Engineer: The target is a CHAD domain superfamily protein from Pseudomonadaceae: MLVDELIEQMVALEAELQACGKRLEARSDGEALHDLRVAVRRLRSILRPLRDLPDIGALEEVAAAVGHRSTSLRDTEVLIQELAARERPELGESRRQGLEAGYDALLAGPEWLLLRNALAAWPAICREARREGKLKGLGKHIRKELAKQRRKLGRELRDPNHDRHRLRVRIKRVRYAAEVYPDLSDLPDKAPKRLKEAQSALGDWHDCIQWLQRAGQEADLQPLCTAWRQALVDAEQRLDQALKPLLKAFPAD

The starting nanobody is: QVQLVESGGGSVQAGGSLRLSCAASGNILDIYVIGWFRQAPGKEREGVAALLWLSGQTYYADSVKGRFTVSLDNAKNTVYLQMNSLKPEDTALYYCAAKVLYSRAGLLRPEQYDYWGQGTQVTVSA

Folding the sequences together gives this model.
Amino acid sequence: MLVDELIEQMVALEAELQACGKRLEARSDGEALHDLRVAVRRLRSILRPLRDLPDIGALEEVAAAVGHRSTSLRDTEVLIQELAARERPELGESRRQGLEAGYDALLAGPEWLLLRNALAAWPAICREARREGKLKGLGKHIRKELAKQRRKLGRELRDPNHDRHRLRVRIKRVRYAAEVYPDLSDLPDKAPKRLKEAQSALGDWHDCIQWLQRAGQEADLQPLCTAWRQALVDAEQRLDQALKPLLKAFPAD
Amino acid sequence: QVQLVESGGGSVQAGGSLRLSCAASGNILDIYVIGWFRQAPGKEREGVAALLWLSGQTYYADSVKGRFTVSLDNAKNTVYLQMNSLKPEDTALYYCAAKVLYSRAGLLRPEQYDYWGQGTQVTVSA
Repeated sequence: MLVDELIEQMVALEAELQACGKRLEARSDGEALHDLRVAVRRLRSILRPLRDLPDIGALEEVAAAVGHRSTSLRDTEVLIQELAARERPELGESRRQGLEAGYDALLAGPEWLLLRNALAAWPAICREARREGKLKGLGKHIRKELAKQRRKLGRELRDPNHDRHRLRVRIKRVRYAAEVYPDLSDLPDKAPKRLKEAQSALGDWHDCIQWLQRAGQEADLQPLCTAWRQALVDAEQRLDQALKPLLKAFPAD
Repeated sequence: QVQLVESGGGSVQAGGSLRLSCAASGNILDIYVIGWFRQAPGKEREGVAALLWLSGQTYYADSVKGRFTVSLDNAKNTVYLQMNSLKPEDTALYYCAAKVLYSRAGLLRPEQYDYWGQGTQVTVSA
């Protein structure tokens, strides 16, 4: 049952990624890259507890490469949306040509092509691993790996020296794992709500940092820095407010 | 790597002012916080002030609040420590330091900082 469910999800994700790629190639709508990245994120969340399993685990690194390759493109899309929201859409338009060239490079790149081929082959690889008895106790294995991530998050939340960039990544991993494995995640009762709130605050915080860093390199963004500095101050306050109840939702030990 | 060079130290009478500079170079996009620290003879290094590089927020030790001001010149990648109403107990070797880890803990604790300048002497005579 679990193995059959994983195969069904992978087949659906293959179809979804193919559709996102066609939408991105055609420039048919502005959400194609975002949807592609959401599908890659879901794929990675399914595969992350499987990384150490022979045969079926290697796909995670292939999916990760597409996520990393597309990060700067998505950051630019988010910046363009922010510039429009700040009533400076002309600054976004000046960046659009580079963005469109980046879409073409992604779709023609080796990372995307390898992911499509590897994902198409994965169901057969997974069925063979099951036939060879390599997937016995898969549910117990996944539960164990998710518990490791949950405990790491609890320790990082209690560490006064935690790195907020690493904490952001850990919170996302725990939250998305619970979305794809709700029955195996064993989250404390209030944790899902607190994870969502903390992830939102960390996202706002991260965006402000990205925009200010980019303004240090791209002079036409300098006029936005006063507003972005204030937004960063505000985002840090919201983040402090979100992390306290999240810590309380993850009891010690 | 982040490189930090302090300047502006010297001798002044009590009640006087000095402005220290800390010029940052190298991987300055990695900087989260610039801190000012001081060490008097026979004492441990102590935090004086901190400035969050991107937001400009500032923090001060109680012993210098109202007398010292930290600021950033983005065009020169230089942090200043304006020291007013100086007292003999402000006499110390002053350092700037850069923290690259995005942790809010210990903004005035020297062990939280990754890169250090060589220091500049401030002497306040009675």

How does it sit?

Analyst: Structures and binding effects here are all computed predictions, not measurements. Numbering is sequential along each chain, so residues from 160 upward are the target's. The binder's CDR3 lies along the target's Pro160–Asp163 loop, with Tyr102 reaching Arg164, His165, Trp205 and Ile209, and Arg104 forming a salt bridge with Glu236. CDR2 rests on helical residues including Leu212, Leu232 and Val233, while Leu29 in CDR1 meets Gln213 and Gln217.

Engineer: Does binding survive p.Gln112Leu in CDR3 intact?

Analyst: Yes, it is predicted to stay about level, and the running best is unchanged. Leucine trades a hydrogen bond to target Asn161 for packing, while binder Ser103 shifts its hydrogen bond from Pro160 to Asn161, perhaps compensating.

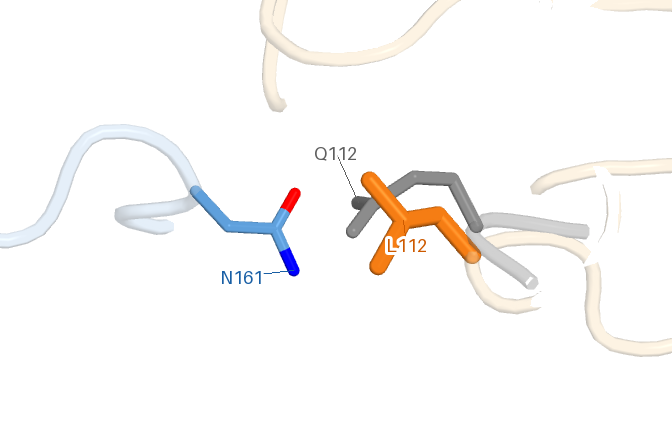
p.Gln112Leu beside target Asn161, with the old side chain gray, the new one orange and target residues blue. Each close-up shows one of several predicted models, with close polar atoms joined by dashes; the text goes by what most predictions agree on, which may be fewer bonds.

Engineer: Judge p.Ser55Met with p.Ser103Val: does binding drop?

Analyst: Yes, predicted binding drops steeply. Ser55 in CDR2 touches target Leu232, and Ser103 hydrogen-bonds to Pro160's backbone. Valine has no hydroxyl for that bond, but the variant cannot be placed reliably, so either change could be responsible.

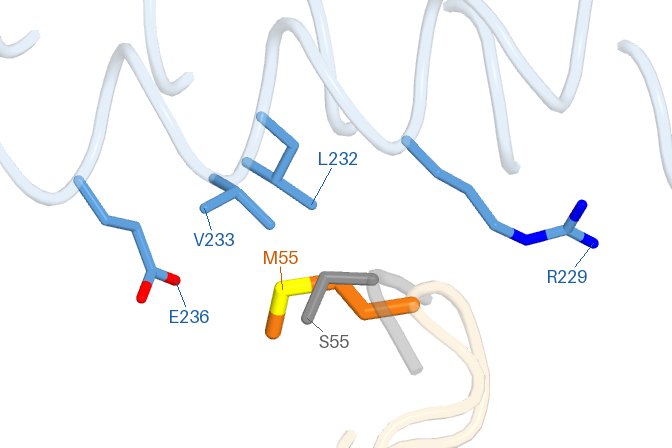
p.Ser55Met with target Arg229, Leu232, Val233 and Glu236.

Engineer: Do p.Ser55Asn, p.Tyr102Trp and p.Ser103Gly together improve or worsen binding?

Analyst: They worsen it greatly in the prediction, leaving no trustworthy arrangement. Tryptophan may crowd Tyr102's site by target His165 and Trp205, and glycine may loosen CDR3, though nothing separates the three changes.

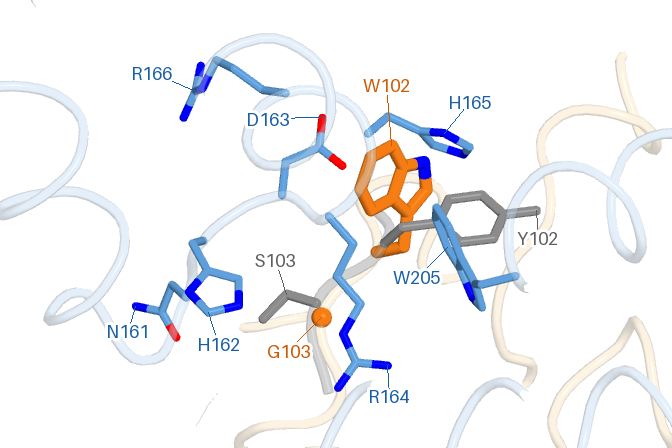
p.Tyr102Trp and p.Ser103Gly laid onto the earlier pose, near target Asn161, Arg164, His165 and Trp205.

Engineer: After p.Ser55Phe and p.Leu101His, how well does it bind?

Analyst: Probably far less well. Originally Ser55 meets target Leu232, and Leu101 in CDR3 meets Asp163. With both rings introduced, the docking becomes too uncertain for contacts to explain the loss.

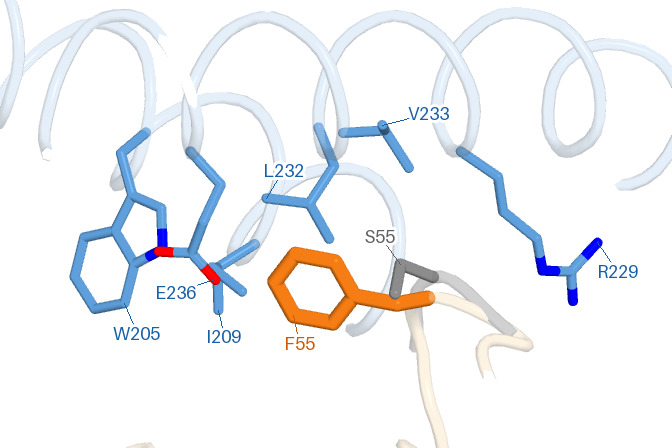
p.Ser55Phe among target Trp205, Leu232, Val233 and Glu236.

Engineer: Were the binder to carry p.Ala105Lys, how would it fare against the running best?

Analyst: Much worse, by prediction. Ala105 in CDR3 sits against target Asn161, and lysine alone leaves no convincing binding mode. A flexible, positively charged side chain may suit that spot poorly.

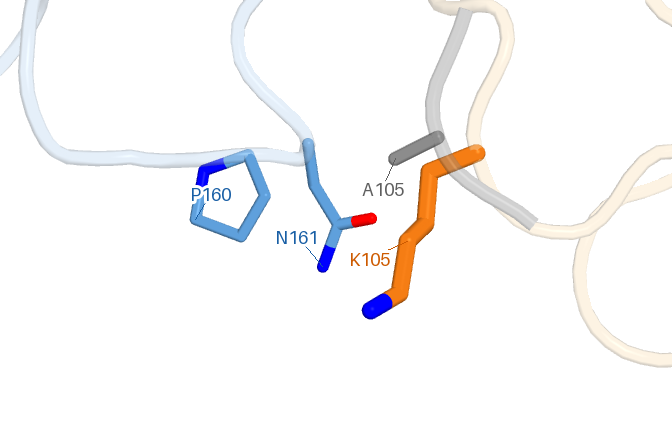
p.Ala105Lys beside target Pro160 and Asn161.

Engineer: Do p.Ser55Gly, p.Tyr102Asn and p.Arg104Leu compromise recognition?

Analyst: Yes, modelled recognition suffers severely, with no dependable placement. The changes remove the side chain touching target Leu232, the ring against Trp205 and the charge pairing with Glu236. Any could contribute.

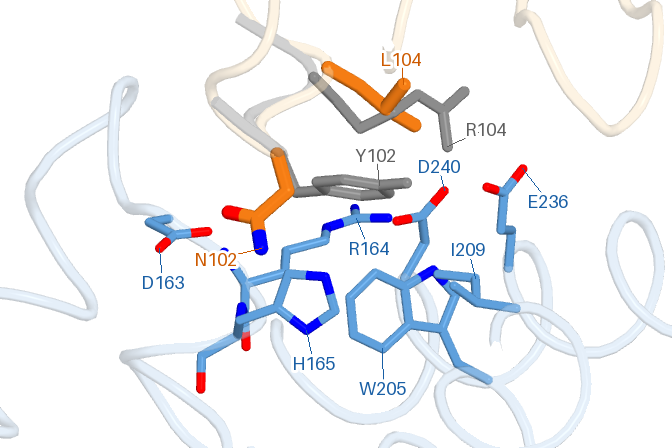
p.Tyr102Asn and p.Arg104Leu laid onto the earlier pose, near target Arg164, His165, Trp205 and Glu236.

Engineer: Does binding survive p.Gln57Phe, p.Arg104Leu and p.Gln112Tyr?

Analyst: No, it is expected to weaken sharply, and the pose is unresolved. Gln57 in CDR2 normally touches target Val233, and Gln112 bonds to Asn161. Losing Arg104's salt bridge is a plausible cause shared with the previous round, but it is not isolated.

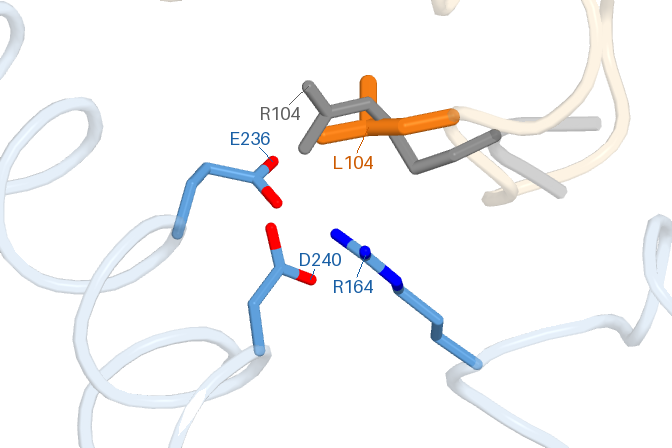
p.Arg104Leu near target Arg164, Glu236 and Asp240.

Engineer: Consider p.Gly56Leu in CDR2: does binding drop?

Analyst: No, predicted binding climbs, making this the running best. Glycine has no lasting target contact, whereas leucine lies against Arg229. That added packing probably outweighs the loss of Ser103's hydrogen bond to Pro160.

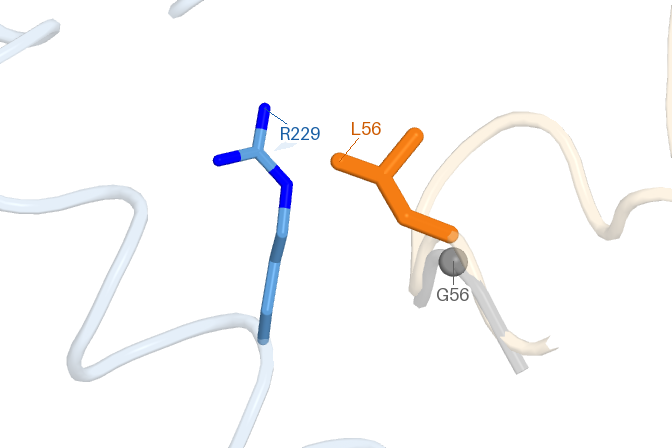
p.Gly56Leu beside target Arg229.

Engineer: With Leu56 kept, do p.Tyr102Arg and p.Gln112Val help or hurt?

Analyst: They are predicted to hurt badly. Arg102 retains the backbone hydrogen bonds to target Asp163 and Arg164 but loses packing on His165, and brings positive charge near Arg164. Val112 only grazes Asn161. Since round one tolerates losing Gln112's hydrogen bond, I suspect the missing ring more.

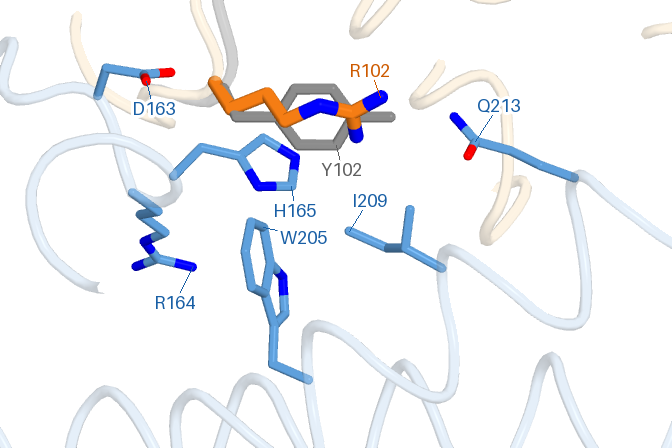
p.Tyr102Arg among target Asp163, Arg164, His165, Trp205 and Ile209.

Engineer: How well does it bind after p.Ser55Tyr and p.Ala105Tyr?

Analyst: Probably better, and both join the running best. Tyr55 keeps serine's contact with target Leu232, packs against Glu236, and hydrogen-bonds to Trp205 and Glu236. Tyr105 covers Pro160 as well as Asn161, so bulk alone seems not to be lysine's problem there. Binder Ser103 gains a bond to Asn161, while Gln57 leaves Val233. Neither tyrosine can take sole credit.

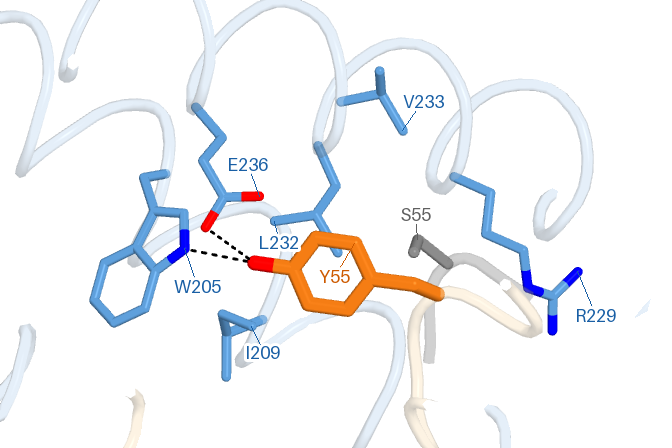
p.Ser55Tyr among target Trp205, Leu232, Val233 and Glu236.

Engineer: How would p.Leu54Tyr, p.Tyr55Ile and p.Arg104Asp fare against that design?

Analyst: Far worse, in the model. Tyr54 in CDR2 keeps leucine's contacts and adds a hydrogen bond to target Gln213. However, Ile55 only packs against Leu232 and Val233, surrendering tyrosine's hydrogen bonds. Asp104 pairs with Arg164 but faces the like-charged Glu236. Those two changes look the likelier causes.

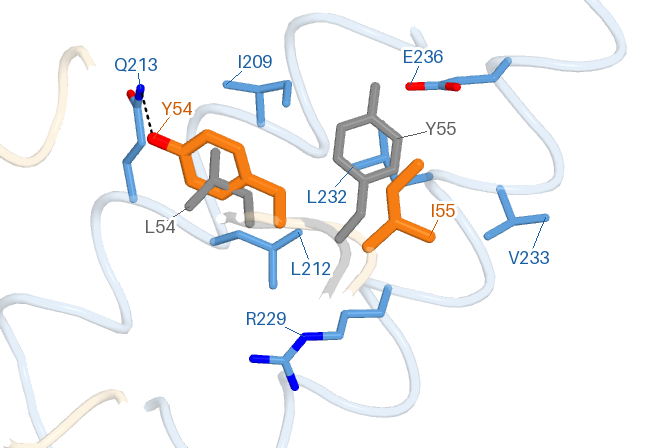
p.Leu54Tyr and p.Tyr55Ile along target Ile209, Leu212, Gln213, Leu232 and Glu236.

Engineer: Does p.Ser103Glu compromise recognition?

Analyst: Yes, predicted recognition falls dramatically. Serine nestles against target Asn161 and hydrogen-bonds to it; glutamate yields no credible pose. It may be too long, or repelled by nearby Asp163.

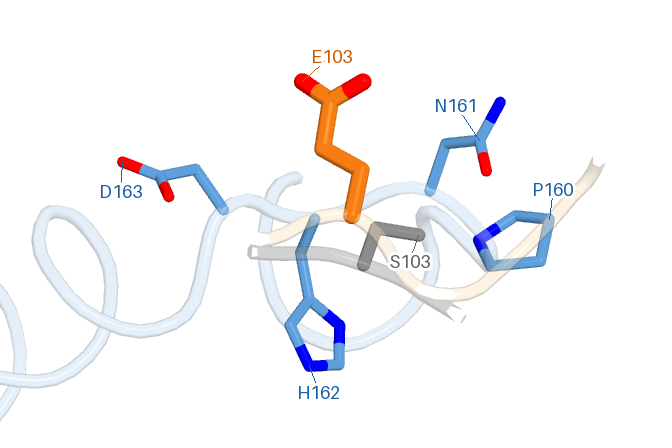
p.Ser103Glu beside target Pro160, Asn161, His162 and Asp163.

Engineer: Does binding come through p.Leu29Phe, p.Leu56Gly and p.Leu101Gly intact?

Analyst: No, computed binding weakens greatly. Phe29 moves to target Gly216 and Gln217, losing its backbone bond to Gln213. Gly56 gives up Arg229, undoing an earlier gain, and Gly101 hardly reaches Asp163. A new bond from binder Tyr102 to Gln213 apparently cannot compensate.

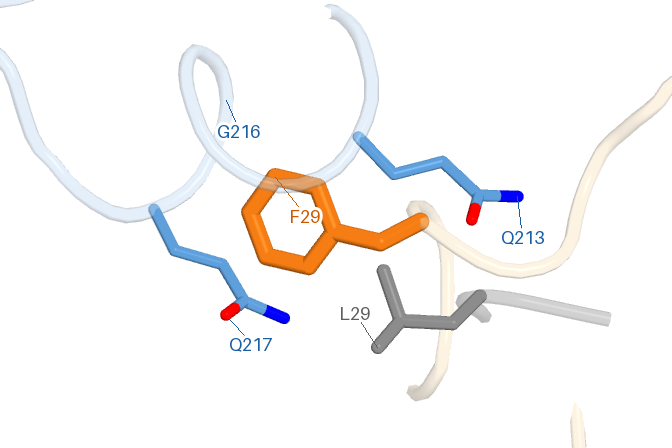
p.Leu29Phe near target Gln213, Gly216 and Gln217.

Engineer: Judge p.Leu54Tyr, p.Leu101Arg and p.Gln112Leu together: does binding drop?

Analyst: No, it is predicted to rise, and all three enter the running best. Tyr54 again adds a hydrogen bond to target Gln213. Arg101 reaches Asn161 as well as Asp163, whose charge may suit it, though no salt bridge appears. Leu112 merely brushes Asn161, giving up glutamine's bond. Elsewhere, binder Tyr32 meets Trp205, and Tyr102 gains packing on Asp163 and a bond to Gln213. Individual contributions remain uncertain.

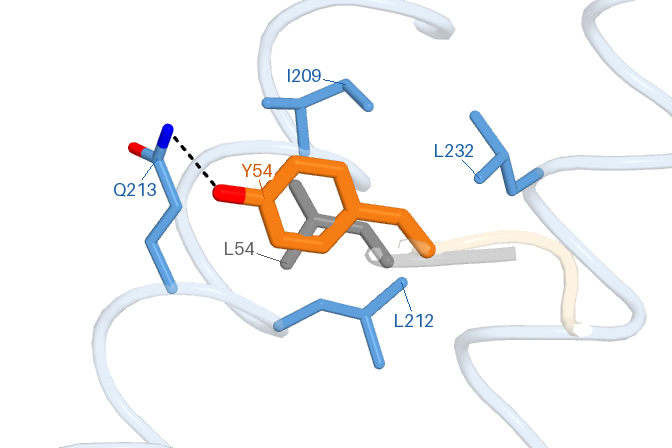
p.Leu54Tyr among target Ile209, Leu212, Gln213 and Leu232.

Engineer: Does p.Lys99Gln in CDR3 improve or worsen binding?

Analyst: It worsens predicted binding considerably. Lys99 scarcely touches target Asn161, and glutamine makes no stable contact. Yet binder Tyr102 loses its backbone bond and packing with Asp163, suggesting that lysine supports the loop indirectly.

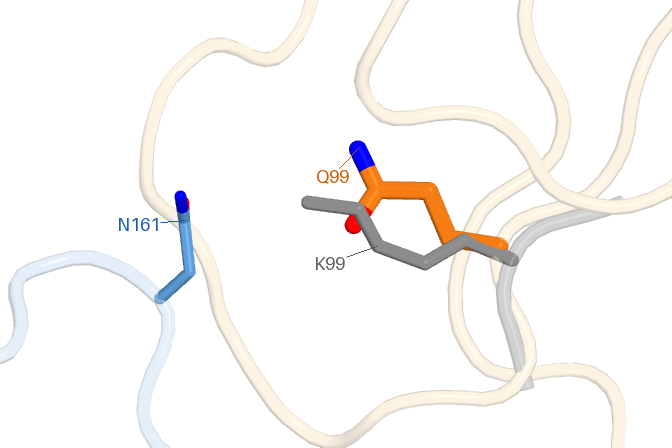
p.Lys99Gln near target Asn161.

Engineer: Which design is best overall?

Analyst: The one from round fourteen, with a confidently modelled interface and far better predicted binding than the start. It carries p.Leu54Tyr, p.Ser55Tyr, p.Gly56Leu, p.Leu101Arg, p.Ala105Tyr and p.Gln112Leu: QVQLVESGGGSVQAGGSLRLSCAASGNILDIYVIGWFRQAPGKEREGVAALLWYYLQTYYADSVKGRFTVSLDNAKNTVYLQMNSLKPEDTALYYCAAKVRYSRYGLLRPELYDYWGQGTQVTVSA

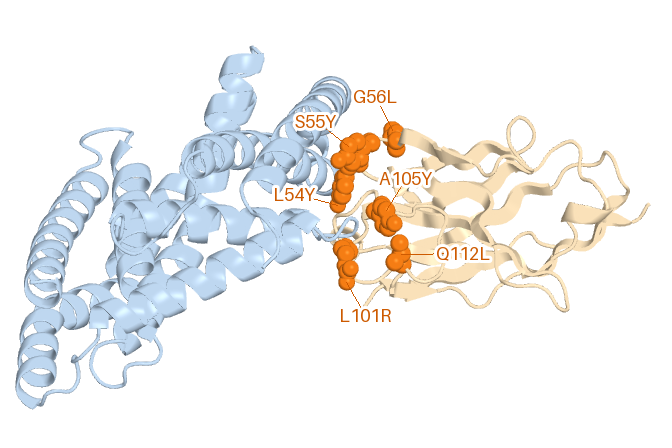
The whole final complex, target pale blue and binder pale orange, with side chains that differ from the start as orange spheres.

Engineer: What does this target want from a binder?

Analyst: Against its helices, the predictions favor side chains that both pack and hydrogen-bond: binder Tyr54 at Gln213, and Tyr55 at Trp205 and Glu236. Leu56 adds nonpolar packing on Arg229, and Leu29 and Tyr32 contribute from CDR1. In CDR3, they favor aromatic Tyr102 by His165 and Trp205, positive Arg104 facing Glu236, and small, polar Ser103 at Asn161, with Arg101 and Tyr105 covering the target's loop. Position 112 appears more forgiving.

The clearest changes to avoid are glutamate at 103, lysine at 105 and glutamine at 99, each strongly unfavorable alone in the predictions. Replacing Tyr102 or Arg104 also looks risky, though that evidence comes only from combined changes.